The target is a DUF2281 domain-containing protein from Chloroflexota, possibly just one domain of it.

Target sequence: MAVAQPSVMFYEILDFLASLPTPEQIIAFKPSETLDQRLYYLLDQNQHDALTDEERSELDEFLRMNHFMNMLKIRMREKLAAS

Starting minibinder: MEKEYKKLLEIAKNFVDEEDAEKIVEEILEINVDEFDFGDVDEESKKELRNELIRKLIEWNFGPGPKPKSEEEEKEYIKSSKEELKYLLKMKNQ

Co-folded model of the target and the binder:
């Protein structure tokens, strides 16, 4: 029974949002280079059929967090357009 | 894991109303990357298509290119990306 640790992307997003950024800061949000390198590593592991179950869950979480941030950025753009 | 997503929900309420925050978090919890519908594709090909789709979506949102402007635009991008990736895989296998 492995202890599943949420991805670094999940915590980076939580920390960012906990700082209560402005709509402009949210729209401009980009993951760190470390997260980008991690994503590349996970995708490379999959191409070589070397992805563990835990790493597969991590890729899934990248997609979920990407969707979350996309939805949030859309809402922030709508806020700015209305003001 | 569910506990962590409750934290995400509470934080999201700082930026959007509660109903919208709940909708967004429920949508991400329903994302099942194991069962992406790519049609009649073997398991190895599904793994490749899934990861390429993830790469395209992340690069679309966080990369240097144009950003999504609406939920409809994202839905259309996902749909067209699935079709493009399936086509490219078929060409690669010829």
């Amino acid at each position: 029974m492995a202890v599943a640790q949420p991805s670094v992307m999940f915590y980076e997003i939580l920390d960012f949002l906990a700082s209560l950024p402005t709509p402009e800061q949210i729209i401009a949000f980009k993951p760190s280079e470390t997260l980008d390198q991690r994503l590349y590593y996970l995708l490379d592991q999959n191409q070589h059929d070397a992805l563990t179950d835990e790493e597969r869950s991590e890729l899934d979480e990248f997609l979920r967090m990407n969707h979350f941030m996309n939805m949030l950025k859309i809402r922030m753009r709508e806020k700015l357009a209305a003001s | 894991m569910e506990k962590e997503y409750k934290k995400l929900l509470e934080i999201a309420k700082n930026f959007v109303d509660e109903e919208d925050a709940e909708k967004i978090v429920e949508e991400i919890l329903e994302i099942n990357v194991d069962e992406f519908d790519f049609g009649d594709v073997d398991e190895e090909s599904k793994k490749e298509l899934r990861n390429e789709l993830i790469r395209k979506l992340i690069e679309w949102n966080f990369g240097p290119g144009p950003k999504p402007k609406s939920e409809e635009e994202e839905k259309e991008y996902i749909k067209s990306s699935k079709e493009e990736l399936k086509y490219l895989l078929k060409m690669k296998n010829q």

All structures and binding effects described here were computed, not measured.

The first candidate was L8R/E74D. Binder Leu8, in helix 1, had packed against target Phe10, Leu14, Met65 and Phe68, while Glu74, in helix 4, hydrogen-bonded to target His67 and Asn70. With these changes, engagement was predicted to be preserved, and the starting design remained the reference, the best so far. Arg8 kept only Phe10 but formed a salt bridge with target Glu61, perhaps offsetting the lost packing. Asp74 still bonded to Asn70.

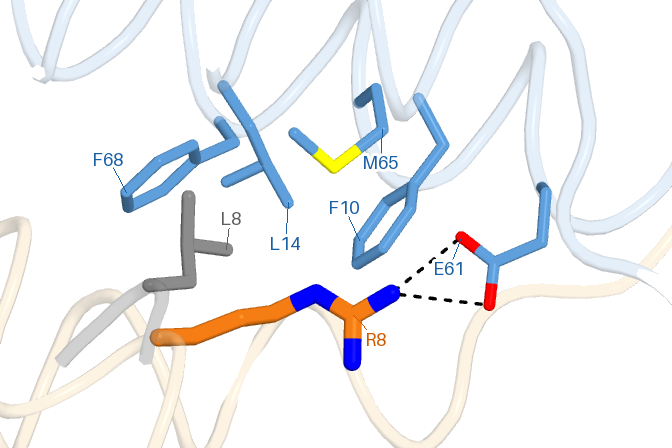
L8R beside target Phe10, Leu14, Glu61, Met65 and Phe68, with the old side chain gray, the new one orange and target residues blue. Dashes in these pictures mark polar contacts in a single prediction; the text counts only contacts that most of the models share.

Y5L/F15L/R50Y followed. Binder Tyr5 had touched target Phe10, Phe15 lay against target Leu17, Leu20, Pro21, Ile26 and Met76, and Arg50 sat near the like-charged target Arg56. The variant's predicted affinity sank below the reference. Tyr50 hydrogen-bonded to target Asp60, but Leu5 lost steady contact and Leu15 packed only on Leu17 and Ile26. Leucine may have been too small for that hydrophobic patch.

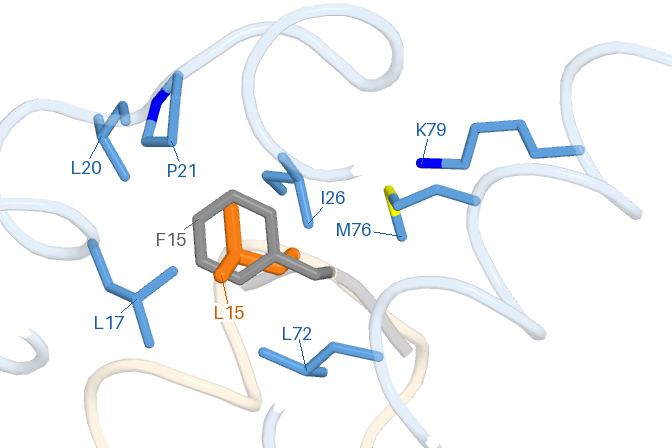
F15L with target Leu17, Leu20, Pro21, Ile26 and Met76.

F15Y/V33I/E74F altered binder Phe15 and Glu74 again, along with loop residue Val33, which had rested on target Asp60 and Leu63. The binder ended up stronger in the prediction and became the reference. Tyr15 kept most of the ring's packing and hydrogen-bonded to the backbone of target Leu17. Phe74 lay against target His67, Asn70 and Met71, while Ile33 made only glancing contact. Either aromatic change could have helped.

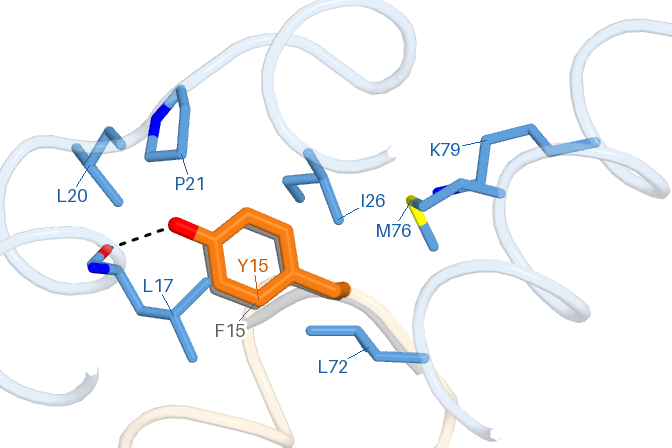
F15Y with target Leu17, Leu20, Pro21, Ile26 and Met76.

In E27K/D34S, binder Glu27 of helix 2 had grazed target His67 and Met71, and loop residue Asp34 had paired with target Arg56. Engagement was predicted to be impaired. Neither new side chain held a steady contact, and the lost salt bridge offered a plausible explanation.

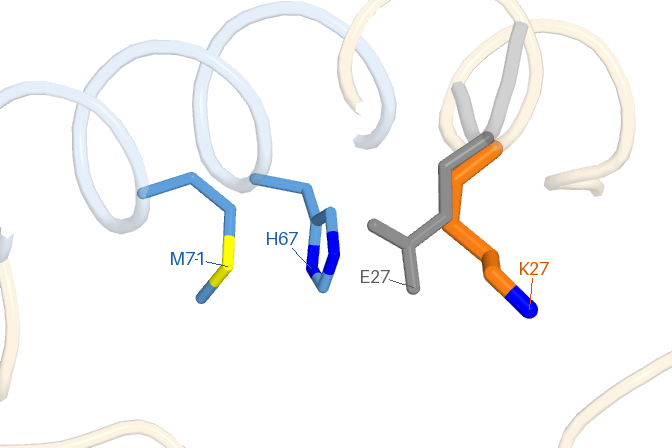
E27K near target His67 and Met71.

N14I/I24W replaced binder Asn14, which touched target Leu20, and Ile24, which packed on target Phe68, Met71 and Arg75. Computed affinity stayed about level, so the reference stood. Ile14 kept its contact and Trp24 also reached target Leu72, but binder Tyr15 lost its contacts with target Leu20 and Lys79. The gains and losses may have cancelled.

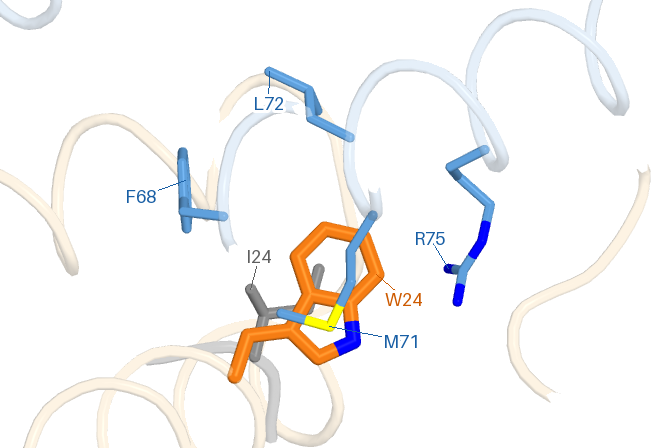
I24W with target Phe68, Met71, Leu72 and Arg75.

I33K/D34E changed binder Ile33, which brushed target Arg56, Asp60 and Leu63, and its neighbor Asp34, the partner of Arg56. The result was a weaker predicted binder. Both positions lost steady contact, and binder Ile31 lost its backbone hydrogen bond to target Arg64. A lysine near Arg56 may have unsettled the loop through charge repulsion.

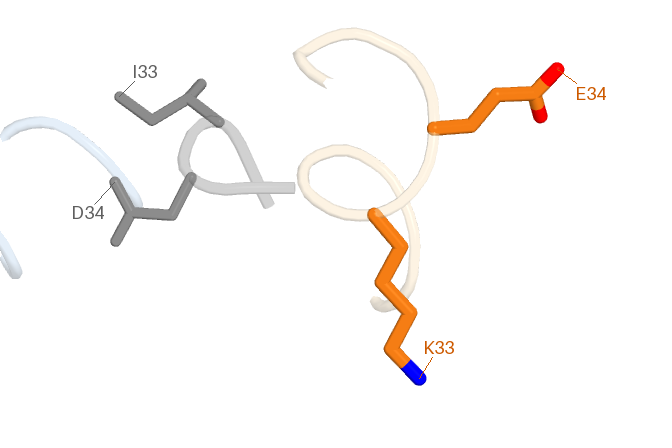
I33K/D34E, with the old binder laid onto the new pose and no target residue near enough to draw.

Next came I11V/Y15F/F74R. Binder Ile11 had packed on target Leu14, Leu17 and Ala18, Tyr15 bonded to the Leu17 backbone, and Phe74 covered target His67, Asn70 and Met71. Engagement was expected to be preserved, and the reference was kept. Val11 lost Ala18, Phe15 retained most of the packing, and Arg74 hydrogen-bonded to His67 and Asn70. Neither the tyrosine hydroxyl nor a ring at 74 therefore seemed essential.

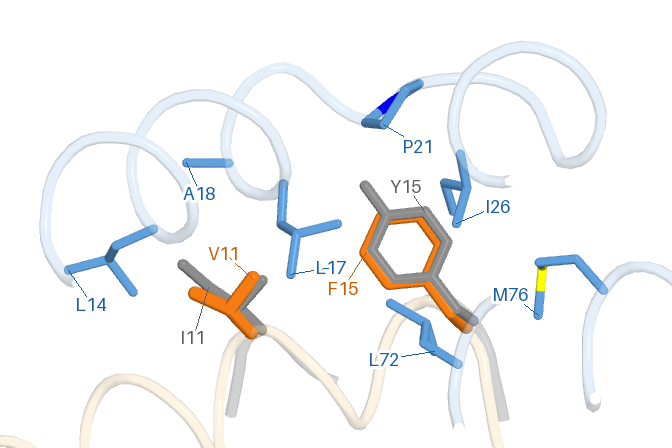
Y15F and I11V with target Leu14, Leu17, Ala18, Pro21 and Ile26.

V16R/E27D changed binder loop residue Val16, which packed on target Arg75, and the lightly engaged Glu27. Predicted affinity fell far below the reference. No reliable binding arrangement emerged, so the new contacts were unknown. Arg16 might have crowded and repelled Arg75, although Asp27 could not be excluded as a cause.

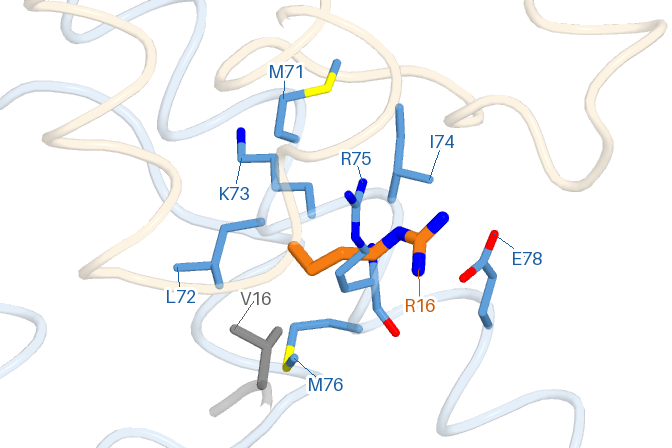
V16R laid onto the earlier design's pose, near target Met71, Leu72, Arg75 and Met76.

In A12S/K69R, binder Ala12 had sat against target Phe68, and loop residue Lys69 had skimmed target Ile74 and Glu78. The modelled binder ended up much like the reference, which stayed. Both replacements kept the same contacts, consistent with serine remaining small and arginine conserving the charge.

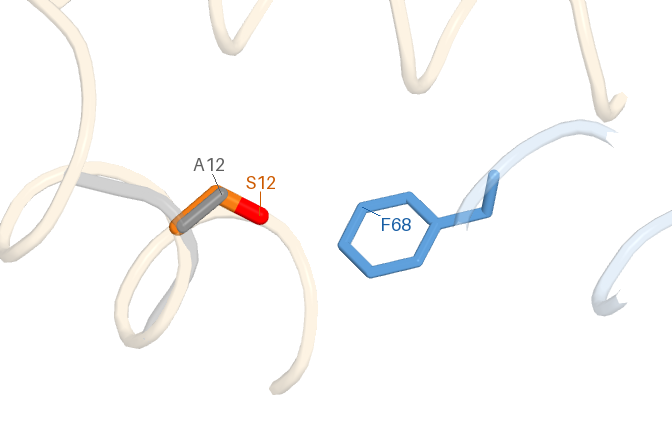
A12S beside target Phe68.

E4M/A12E altered helix 1, where binder Glu4 touched target Phe10 and Ala12 faced target Phe68. Engagement was predicted to be severely impaired. The complex could not be modelled with confidence. Forcing a larger, charged side chain against Phe68 was a plausible cause, though Met4 was not tested alone.

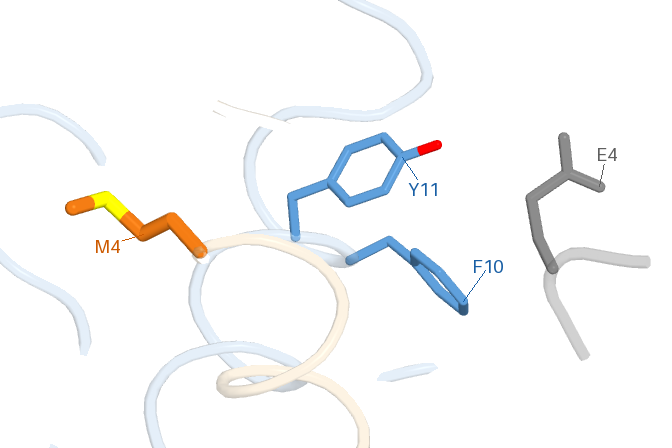
E4M laid onto the earlier design's pose, near target Phe10 and Tyr11.

L8K/N61R replaced binder Leu8, packed on target Phe10, Met65 and Phe68, and Asn61 of helix 3, which hydrogen-bonded to the side chain and backbone of target Asn66. Computed affinity sank far below the reference, and no dependable pose was found. Since position 8 had earlier tolerated arginine, suspicion fell more on Arg61, which may have been too long to reproduce the close bonds of asparagine.

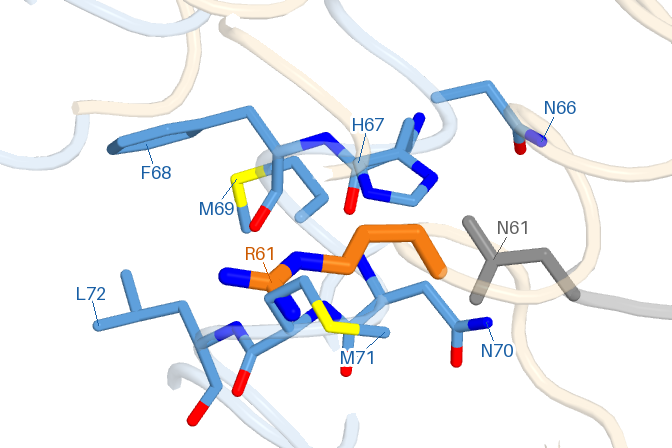
N61R laid onto the earlier design's pose, near target Asn66, Met69 and Asn70.

W60M/K67E changed binder Trp60 of helix 3, which had no steady target contact, and loop residue Lys67, which lay against target Arg77. The binder came out stronger in the prediction and became the reference. Met60 packed on target Asn70, and the backbone of binder Leu57 bonded to the same residue, suggesting that flexible methionine allowed a closer fit. Glu67 touched Arg77 without forming a salt bridge.

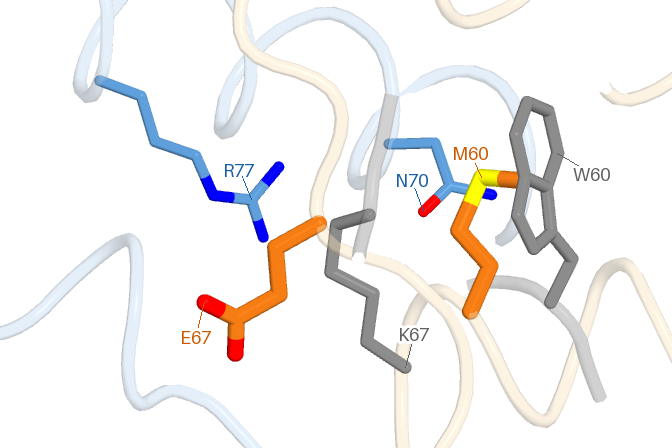
K67E and W60M with target Asn70 and Arg77.

D34E/E67K lengthened binder Asp34, paired with target Arg56, and reversed the charge of Glu67 beside target Arg77. Engagement was predicted to be preserved, leaving the reference in place. Both contacts survived. This suggested that Met60 had supplied the preceding gain, and that Lys33 had been the main liability in I33K/D34E.

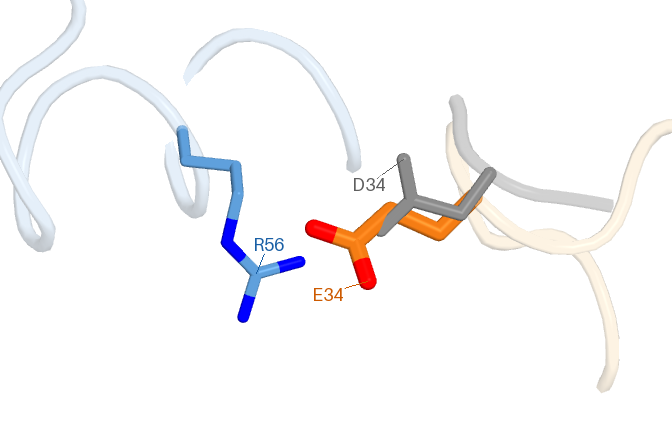
D34E beside target Arg56.

In L8F/K69Q/E71Q, binder Leu8 had packed on target Met65 and Phe68, Lys69 touched target Arg77, and Glu71 of helix 4 formed a salt bridge with target Arg75. Predicted affinity dropped below the reference. Gln69 kept its contact, while Gln71 traded the salt bridge for a hydrogen bond. Phe8 reached target Phe10, but binder Ile11 lost target Leu14 and Tyr15 lost target Leu17. The ring may have displaced helix 1, and the missing charge may also have mattered.

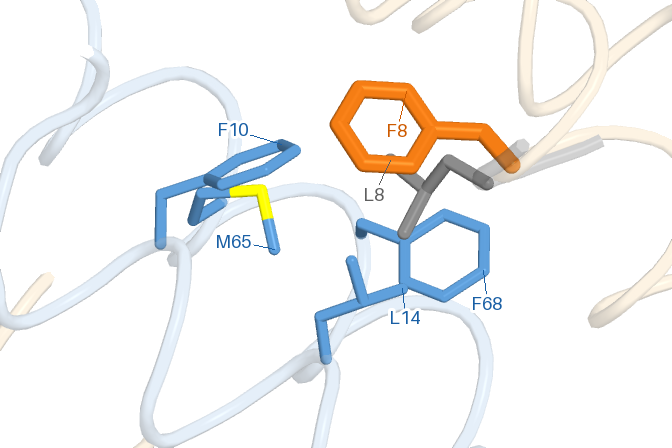
L8F with target Phe10, Leu14, Met65 and Phe68.

E35Y/I58S changed binder loop residue Glu35, which had no steady contact, and Ile58 of helix 3, which packed on target Leu39. The outcome was a stronger predicted binder, which became the reference. Tyr35 made no steady contact, and Ser58 only grazed target Leu39 and Asn66, so their own contacts did not explain the gain. The binder may have resettled, since its Tyr5, Asn32 and Asn51 now met target Glu61, Asp60 and Leu43, respectively.

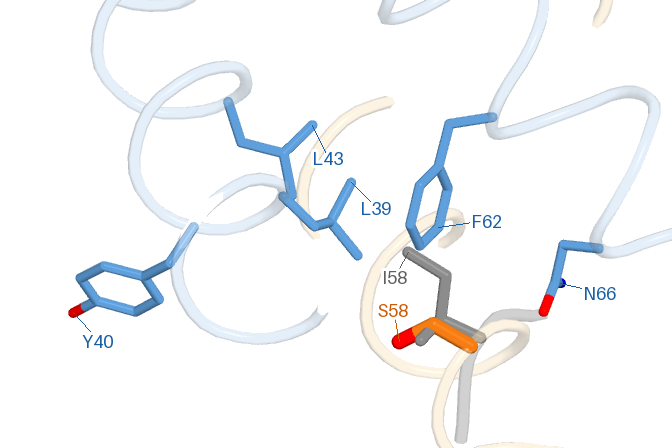
I58S with target Leu39, Tyr40, Leu43, Phe62 and Asn66.

I24L/N32Y replaced binder Ile24, against target Phe68 and Met71, and loop residue Asn32, against target Asp60. Engagement was predicted to be greatly impaired, with no trustworthy pose. Position 24 had accepted tryptophan, so crowding by Tyr32 seemed the likelier cause, though the changes were not separated.

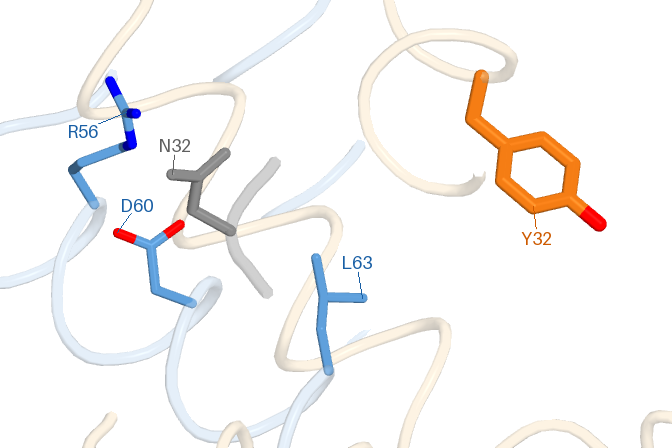
N32Y laid onto the earlier design's pose, near target Arg56, Asp60 and Leu63.

The best design carried F15Y/V33I/E35Y/I58S/W60M/K67E/E74F. It had a confidently modelled interface and was predicted to bind far better than the starting design.

Final sequence: MEKEYKKLLEIAKNYVDEEDAEKIVEEILEINIDYFDFGDVDEESKKELRNELIRKLSEMNFGPGPEPKSEEEFKEYIKSSKEELKYLLKMKNQ

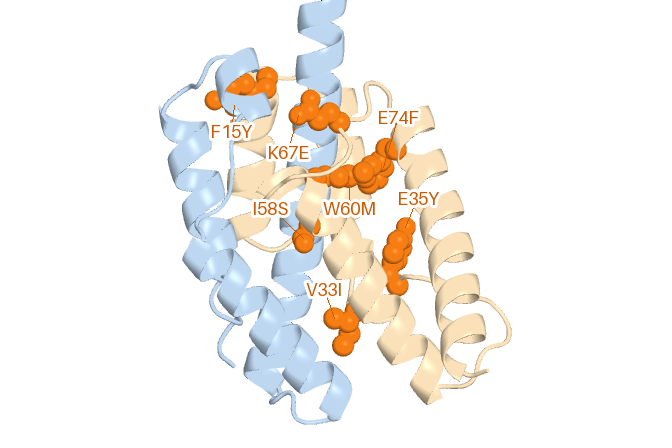
The final complex, with the target pale blue, the binder pale orange and side chains that differ from the start as orange spheres.

The predictions favored a binder that covered the target's hydrophobic surface from Phe10 to Ile26 and around Phe68. This meant leucine at binder position 8, though arginine was tolerated, an aliphatic residue at 11, a small one at 12 and an aromatic ring at 15. Hydrophobic residues at binder positions 24, 28, 31 and 33 continued the packing across target Met71, Phe68, His67 and Leu63.

Among polar contacts, the favored designs kept an acid at binder position 34 for target Arg56, acids at 20 and 71 for target Arg75, and Asn61 for target Asn66. Binder Met60 and Phe74 suited the surface around target Asn70, although 74 also accepted charged residues and 67 took either charge.

The changes to avoid, all inferred from combined variants, were positive charge at binder positions 16 or 33, bulk at 12, 32 or 61, and loss of the ring at 15 or the acid at 34. The predictions also cautioned against phenylalanine at 8 paired with a neutral residue at 71.